Designing a minibinder against a DUF4494 domain-containing protein

This site poses a problem of mixed chemistry. Hydrophobic side chains and exposed strand backbone lie among lysines, an arginine and acidic residues, so a binder must fit a nonpolar surface, satisfy hydrogen bonds and place its charges all at once.

The target is a DUF4494 domain-containing protein, or one domain of it: MIYCQVKARLDKVQEDGSLKQVSEVYLVETDCFGVAERTVQEYIAPTASGDFDIVAIARKNYAEVLRGQEDAAEKWFHCKLNLVTLDEKSGREKKSPFDLLVNADTAMDAHKRVDEHMKGSISDYIVEKVEETKILEVFAEK

The starting binder has 80 residues: GLENLPDELAAYIDEDGDIIIVLYDPAAPYPDPENQIVNAERDGDEFDILVFAPKDLDAPPKRGTAKTLDEIIAIAKAAV

Backbone model:
Amino acid sequence: MIYCQVKARLDKVQEDGSLKQVSEVYLVETDCFGVAERTVQEYIAPTASGDFDIVAIARKNYAEVLRGQEDAAEKWFHCKLNLVTLDEKSGREKKSPFDLLVNADTAMDAHKRVDEHMKGSISDYIVEKVEETKILEVFAEK
Amino acid sequence: GLENLPDELAAYIDEDGDIIIVLYDPAAPYPDPENQIVNAERDGDEFDILVFAPKDLDAPPKRGTAKTLDEIIAIAKAAV
């Protein structure tokens, strides 16, 4: 799966009538930056109070995205893991890093979702980091 | 700095300090994911680095770290 992180800069009208620039971050499951850009533009445009720009698109390397189920959470957490395996030739432990993006309301809840996701894993694993991202929405490939 | 960037590459630095290096394409500033070579996400005083194989979306990216733009440029030069 290929994921594109899209950063947008928006002018928002405040209660006093002034404009303030805000930054928003989105993730789009696509192998095409043009699709990523259009997806976010089409999401923002209907509710934008002023102009907005797509200012950056970056390819991300999430192994999986753990989306909300019945009750979607408000936040997205970047979880850095290592699979721990044994190198048969050397007898030493080998760590294989991978990343998950997890819908959750707190870091503790994100970690719990990671543990549940990994419950059937044959390999041992370490959760090295759980970090809240600025991602507001994740768009699935259709 | 950016003066060391080869002509075949372009660099984009956003307001968060994140850096993206791509294969240069004068017709399309966001041509395709296969042309993105280095993604450098700022993490405090360092950058977390992803290095993508040019023109090969199926190849897994390589991981790295860097502290400076010059190191990131060197990583990109070695990848192409």

All structures and binding changes here are computed, not measured. Substitutions are made in the binder, and each mutant is compared with the baseline, the best design so far.

Do P to M at position 33 and L to W at position 57 together reduce binding? Yes, they are predicted to reduce it. Both are loop positions. The binder's P33 rests against target D31, C32 and F33, whereas methionine reaches only F33. Its L57 packs against target I2 and makes a backbone hydrogen bond to R59; tryptophan gives up both and lies against R59. Binder Y30 also loses target F33. The larger side chains may fit poorly, though their effects cannot be separated.

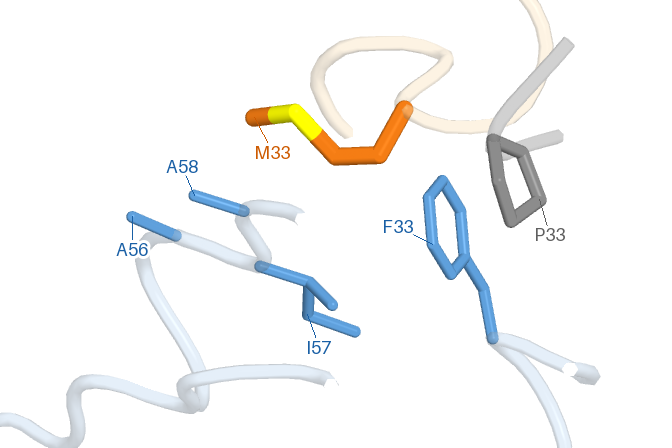
P to M at position 33, with the old binder laid onto the new pose, the old side chain gray, the new one orange, and target F33, A56, I57 and A58 blue. Dashes in these pictures mark polar contacts in a single prediction; the text counts only contacts that most of the models share.

Is complex formation favoured or disfavoured by N to D at position 39 with R to L at position 63? Strongly disfavoured, the prediction says. In the baseline, N39 on the binder's third strand hydrogen-bonds to the backbone of target R59, and R63 on its fifth packs against target P97 and forms a salt bridge with D99. Aspartate lacks the amide's hydrogen-bond donor and leucine has no charge. Either loss could matter, but the mutant has no reliable pose to inspect.

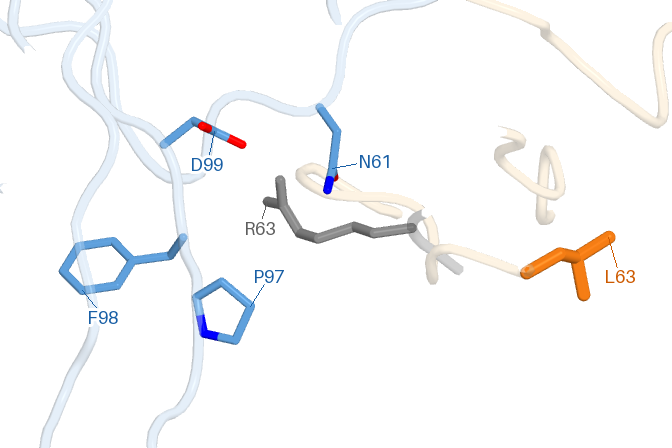
R to L at position 63, laid onto the baseline pose, near target N61, P97, F98 and D99.

If only better binders are worth keeping, does R to E at position 63 qualify? It does not; predicted binding is about flat. Glutamate keeps the contact with target P97 and, although now near the like charge of D99, gains a salt bridge with K80 and a hydrogen bond to N61. Meanwhile binder D48 loses target K80 and binder P61 loses target N61. With partners of both signs nearby, gains and losses seem to cancel, and R63 stays.

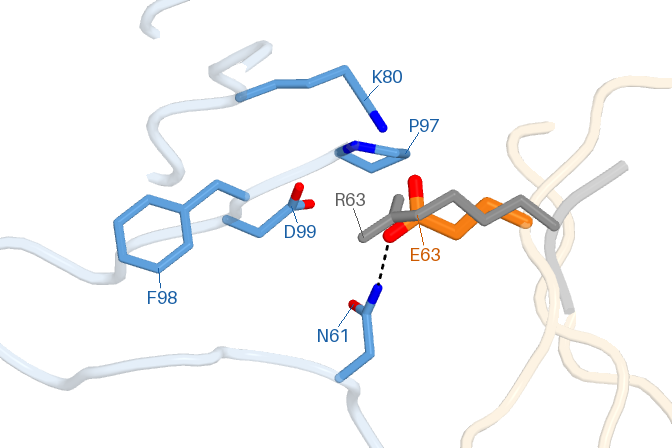
R to E at position 63, with target N61, K80, P97, F98 and D99.

What would you expect Q to W at position 36 to do to binding? Probably weaken it, according to the prediction. The binder's Q36, in a loop, hydrogen-bonds to the backbone of target R59. A bulky, rigid indole is unlikely to reproduce the bond made by a slender amide, though this is an inference, since the mutant cannot be placed with confidence.

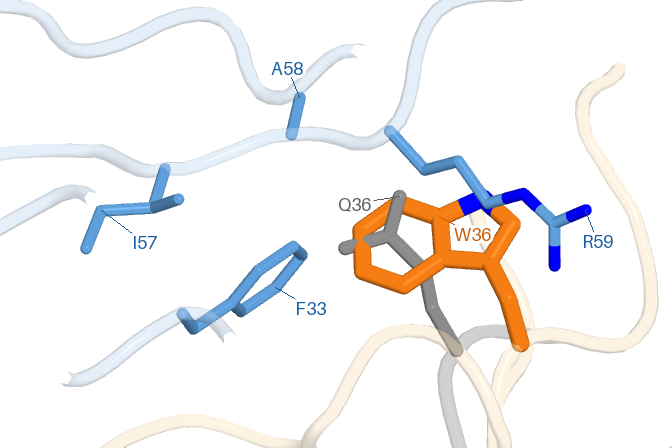
Q to W at position 36, with target F33, I57, A58 and R59.

Does L to F at position 50 favour or disfavour binding? It favours binding in the model. Both side chains, on the binder's fourth strand, pack against target N61, and binder D43 now gains a salt bridge with target K80. The flat ring may sit better against the asparagine and settle the neighbouring strand. F50 joins the baseline.

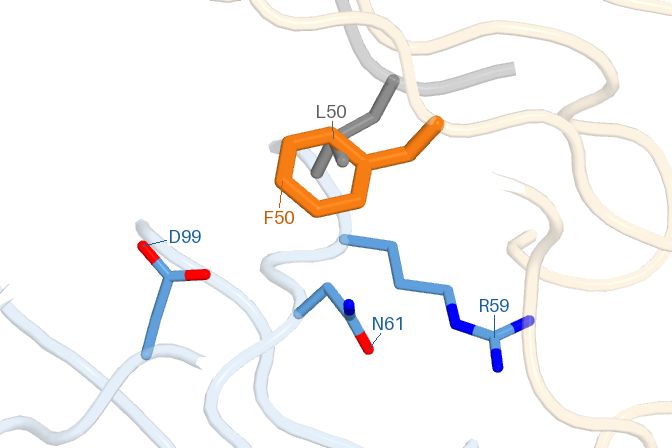
L to F at position 50, with target R59, N61 and D99.

Does P to G at position 33, combined with E to R at position 41, reduce binding? Yes, the predicted drop is large, and no dependable pose remains. In the baseline, binder P33 packs against target I2, C32 and F33, while E41 on the third strand forms a salt bridge with target K60. The mutant removes a ring and reverses a charge, and this pairing alone cannot tell us which matters.

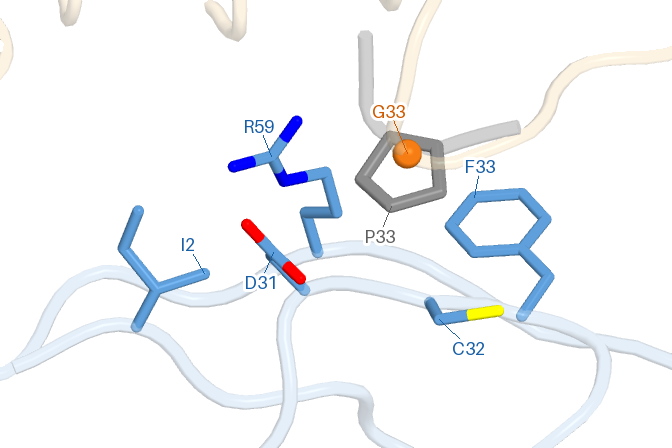
P to G at position 33, with target I2, D31, C32, F33 and R59.

Is complex formation favoured or disfavoured by E to R at position 41 alone? Strongly disfavoured in the calculation, again without a trustworthy pose. Arginine puts a positive charge where glutamate pairs with target K60, probably turning attraction into repulsion. This substitution is enough to account for the previous result, which therefore says little about glycine at position 33.

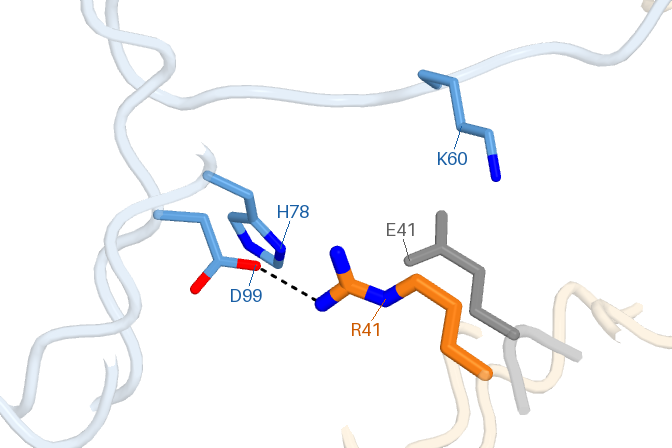
E to R at position 41, with target K60, H78 and D99.

Does P to S at position 31 with E to R at position 41 qualify as an improvement? It does not; predicted binding falls steeply. The binder's P31, in a loop, only grazes target F33 in the baseline, whereas E41 holds the salt bridge to K60. The complex cannot be modelled reliably, and the charge reversal masks whatever serine does.

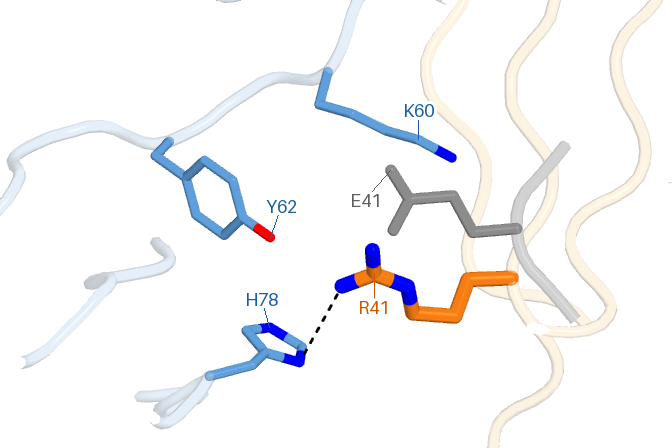
E to R at position 41, with target K60, Y62 and H78.

What should D to Y at position 43 with R to K at position 63 do to binding? The model expects them to weaken it greatly, and finds no convincing pose. Binder D43, on the third strand, pairs with both target K80 and K129, which neutral tyrosine cannot do. Lysine keeps the charge of R63, though perhaps not its fit against target P97 and D99. Losing the acid is the more obvious suspect, but neither substitution is tested alone.

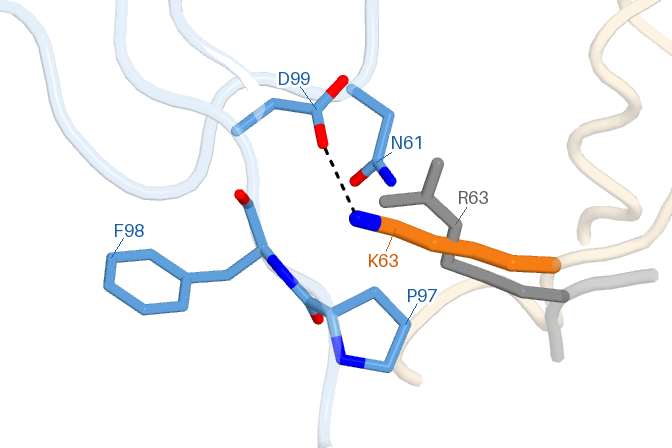
R to K at position 63, with target N61, P97, F98 and D99.

Do D to S at position 32 and P to G at position 33 favour or disfavour binding? Together they are predicted to favour it. Binder D32 only brushes target F33, and serine instead brushes I57. Glycine gives up proline's packing on target I2, C32 and F33, but forms a backbone-to-backbone hydrogen bond with I57. Binder Y30 also gains target I54, V55 and A56. Unlike proline, glycine has a backbone NH and turns freely, which may let the loop lie along the target strand. The two substitutions share the credit, and both enter the baseline.

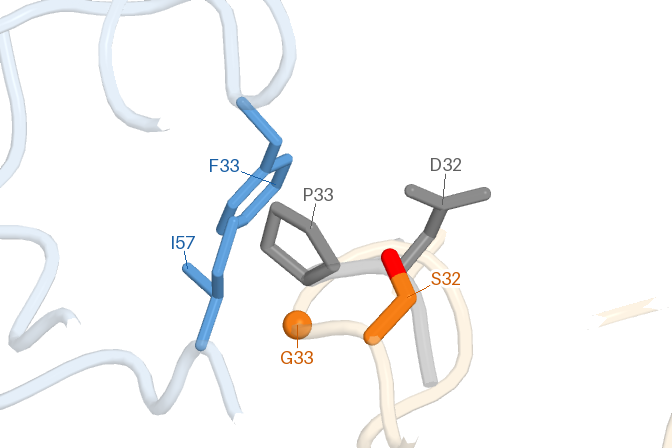
P to G at position 33 and D to S at position 32, with the old binder laid onto the new pose, near target F33 and I57.

Does E to N at position 8 reduce binding? No, it increases predicted binding. Neither side chain at this loop position makes steady contact with the target. Elsewhere, binder P31 gains packing against target A56, but the contacts do not explain how the substitution brings this about. N8 is carried forward.

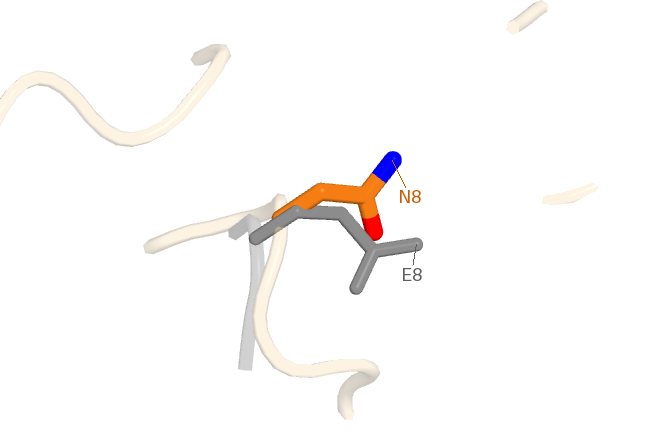
E to N at position 8, with no target residue close enough to draw.

On this new baseline, is complex formation favoured or disfavoured by P to S at position 31 with E to R at position 41? Strongly disfavoured, as modelled, with no credible pose. Binder P31 now packs against target A56 and shares a backbone hydrogen bond with I57, so it has more to lose than before. E41 still pairs with target K60, and reversing its charge could again be sufficient.

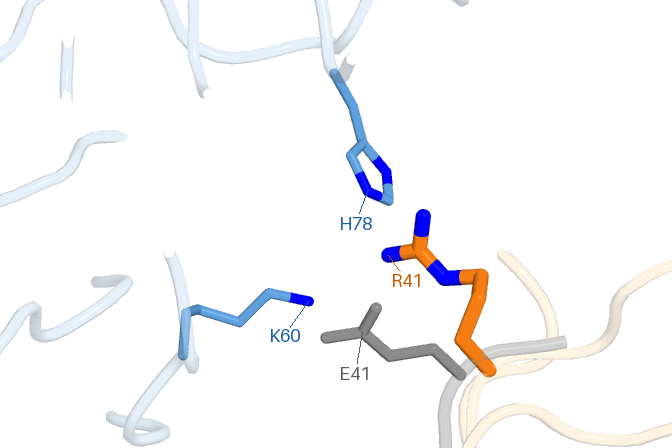
E to R at position 41, laid onto the baseline pose, near target K60 and H78.

Does E to R at position 41 by itself now qualify as an improvement? It does not; computed binding drops sharply and the pose is again uncertain. The rearranged loop evidently cannot make up for replacing the acidic partner of target K60 with a base.

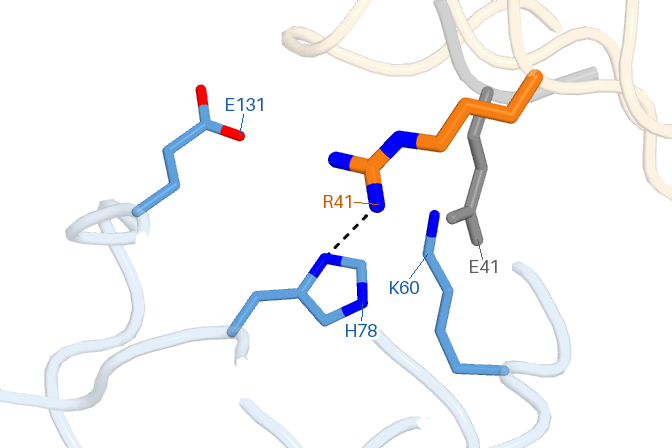
E to R at position 41, with target K60, H78 and E131.

What would you expect from P to S at position 31 alone? Probably weaker binding, the model says. Serine keeps the backbone hydrogen bond with target I57 but loses the packing on A56. Next door, binder Y30 loses its hydrogen bond to target E37 and its contacts with I54 and V55. The proline ring seems both to supply nonpolar surface and to hold the tyrosine in place.

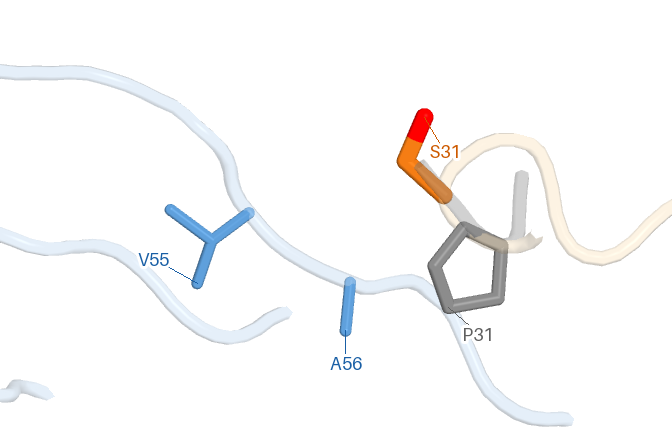
P to S at position 31, with target V55 and A56.

Does S to L at position 32 favour or disfavour binding? It is predicted to disfavour it. Binder S32 only skims target F33 and I57, while leucine packs against A56 and I57, and binder Q36 gains contact with target F33 and a hydrogen bond to the I57 backbone. However, binder Y30 loses target I54 and I57, and P31 loses A56. Leucine appears to take surface that its neighbours use better.

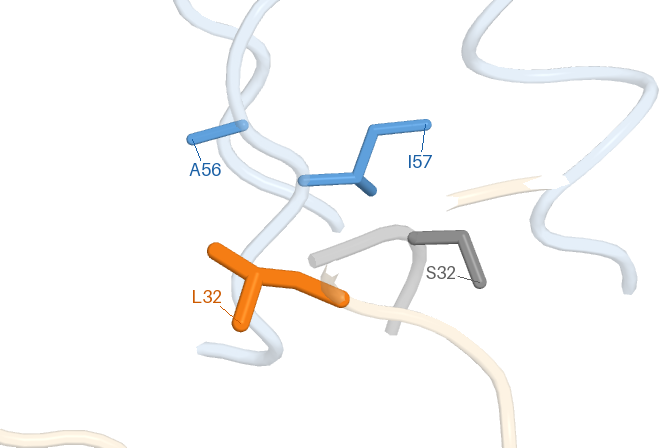
S to L at position 32, with target A56 and I57.

Do F to Q at position 52 and R to D at position 63 reduce binding? Yes, the predicted loss is large, and the mutant has no well-defined pose. Binder F52, on the fourth strand, packs against target R59, and glutamine removes that aromatic face. R63 packs on target P97 and pairs with D99, despite the nearby positive K80. Glutamate was tolerated there on an earlier baseline, so charge reversal alone is a doubtful explanation; the shorter aspartate or the lost ring may be responsible.

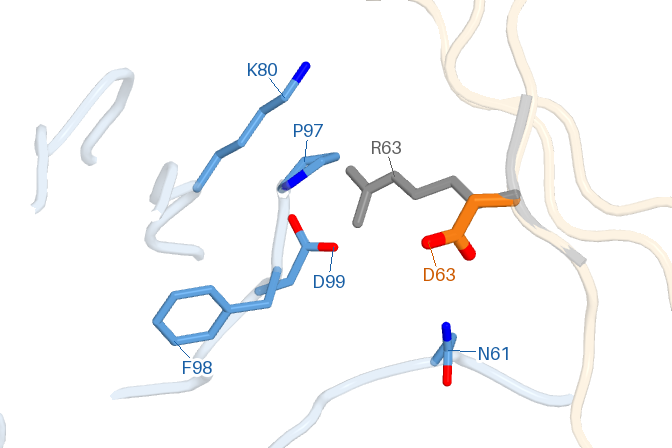
R to D at position 63, laid onto the baseline pose, near target N61, K80, P97, F98 and D99.

The best design carries N8, S32, G33 and F50. It has a confidently modelled interface and is predicted to bind far better than the start: GLENLPDNLAAYIDEDGDIIIVLYDPAAPYPSGENQIVNAERDGDEFDIFVFAPKDLDAPPKRGTAKTLDEIIAIAKAAV

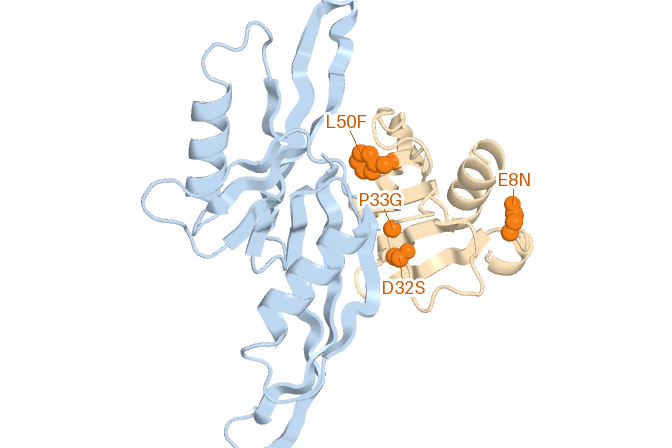
The whole final complex, with the target pale blue, the binder pale orange and the side chains that differ from the start as orange spheres.

The predictions favour a binder loop that follows the target strand from I54 to I57, with Y30 packing along it and bonding to target E37, P31 against A56, a small residue at position 32, and G33 offering its backbone. Around target R59 and N61, they favour the amide of Q36 and aromatic F50, with F52 and L57 adding packing.

They also favour acids facing the target's lysines. The clearest case is E41 opposite K60, while D43 and D48 meet K80, D43 also meets K129, and positions 14 to 16 meet K7 and K134. Position 63 accepts either arginine or glutamate, and N8 helps for reasons that remain unclear. The predictions argue against arginine at position 41, serine in place of P31, and bulky side chains at positions 32 and 36.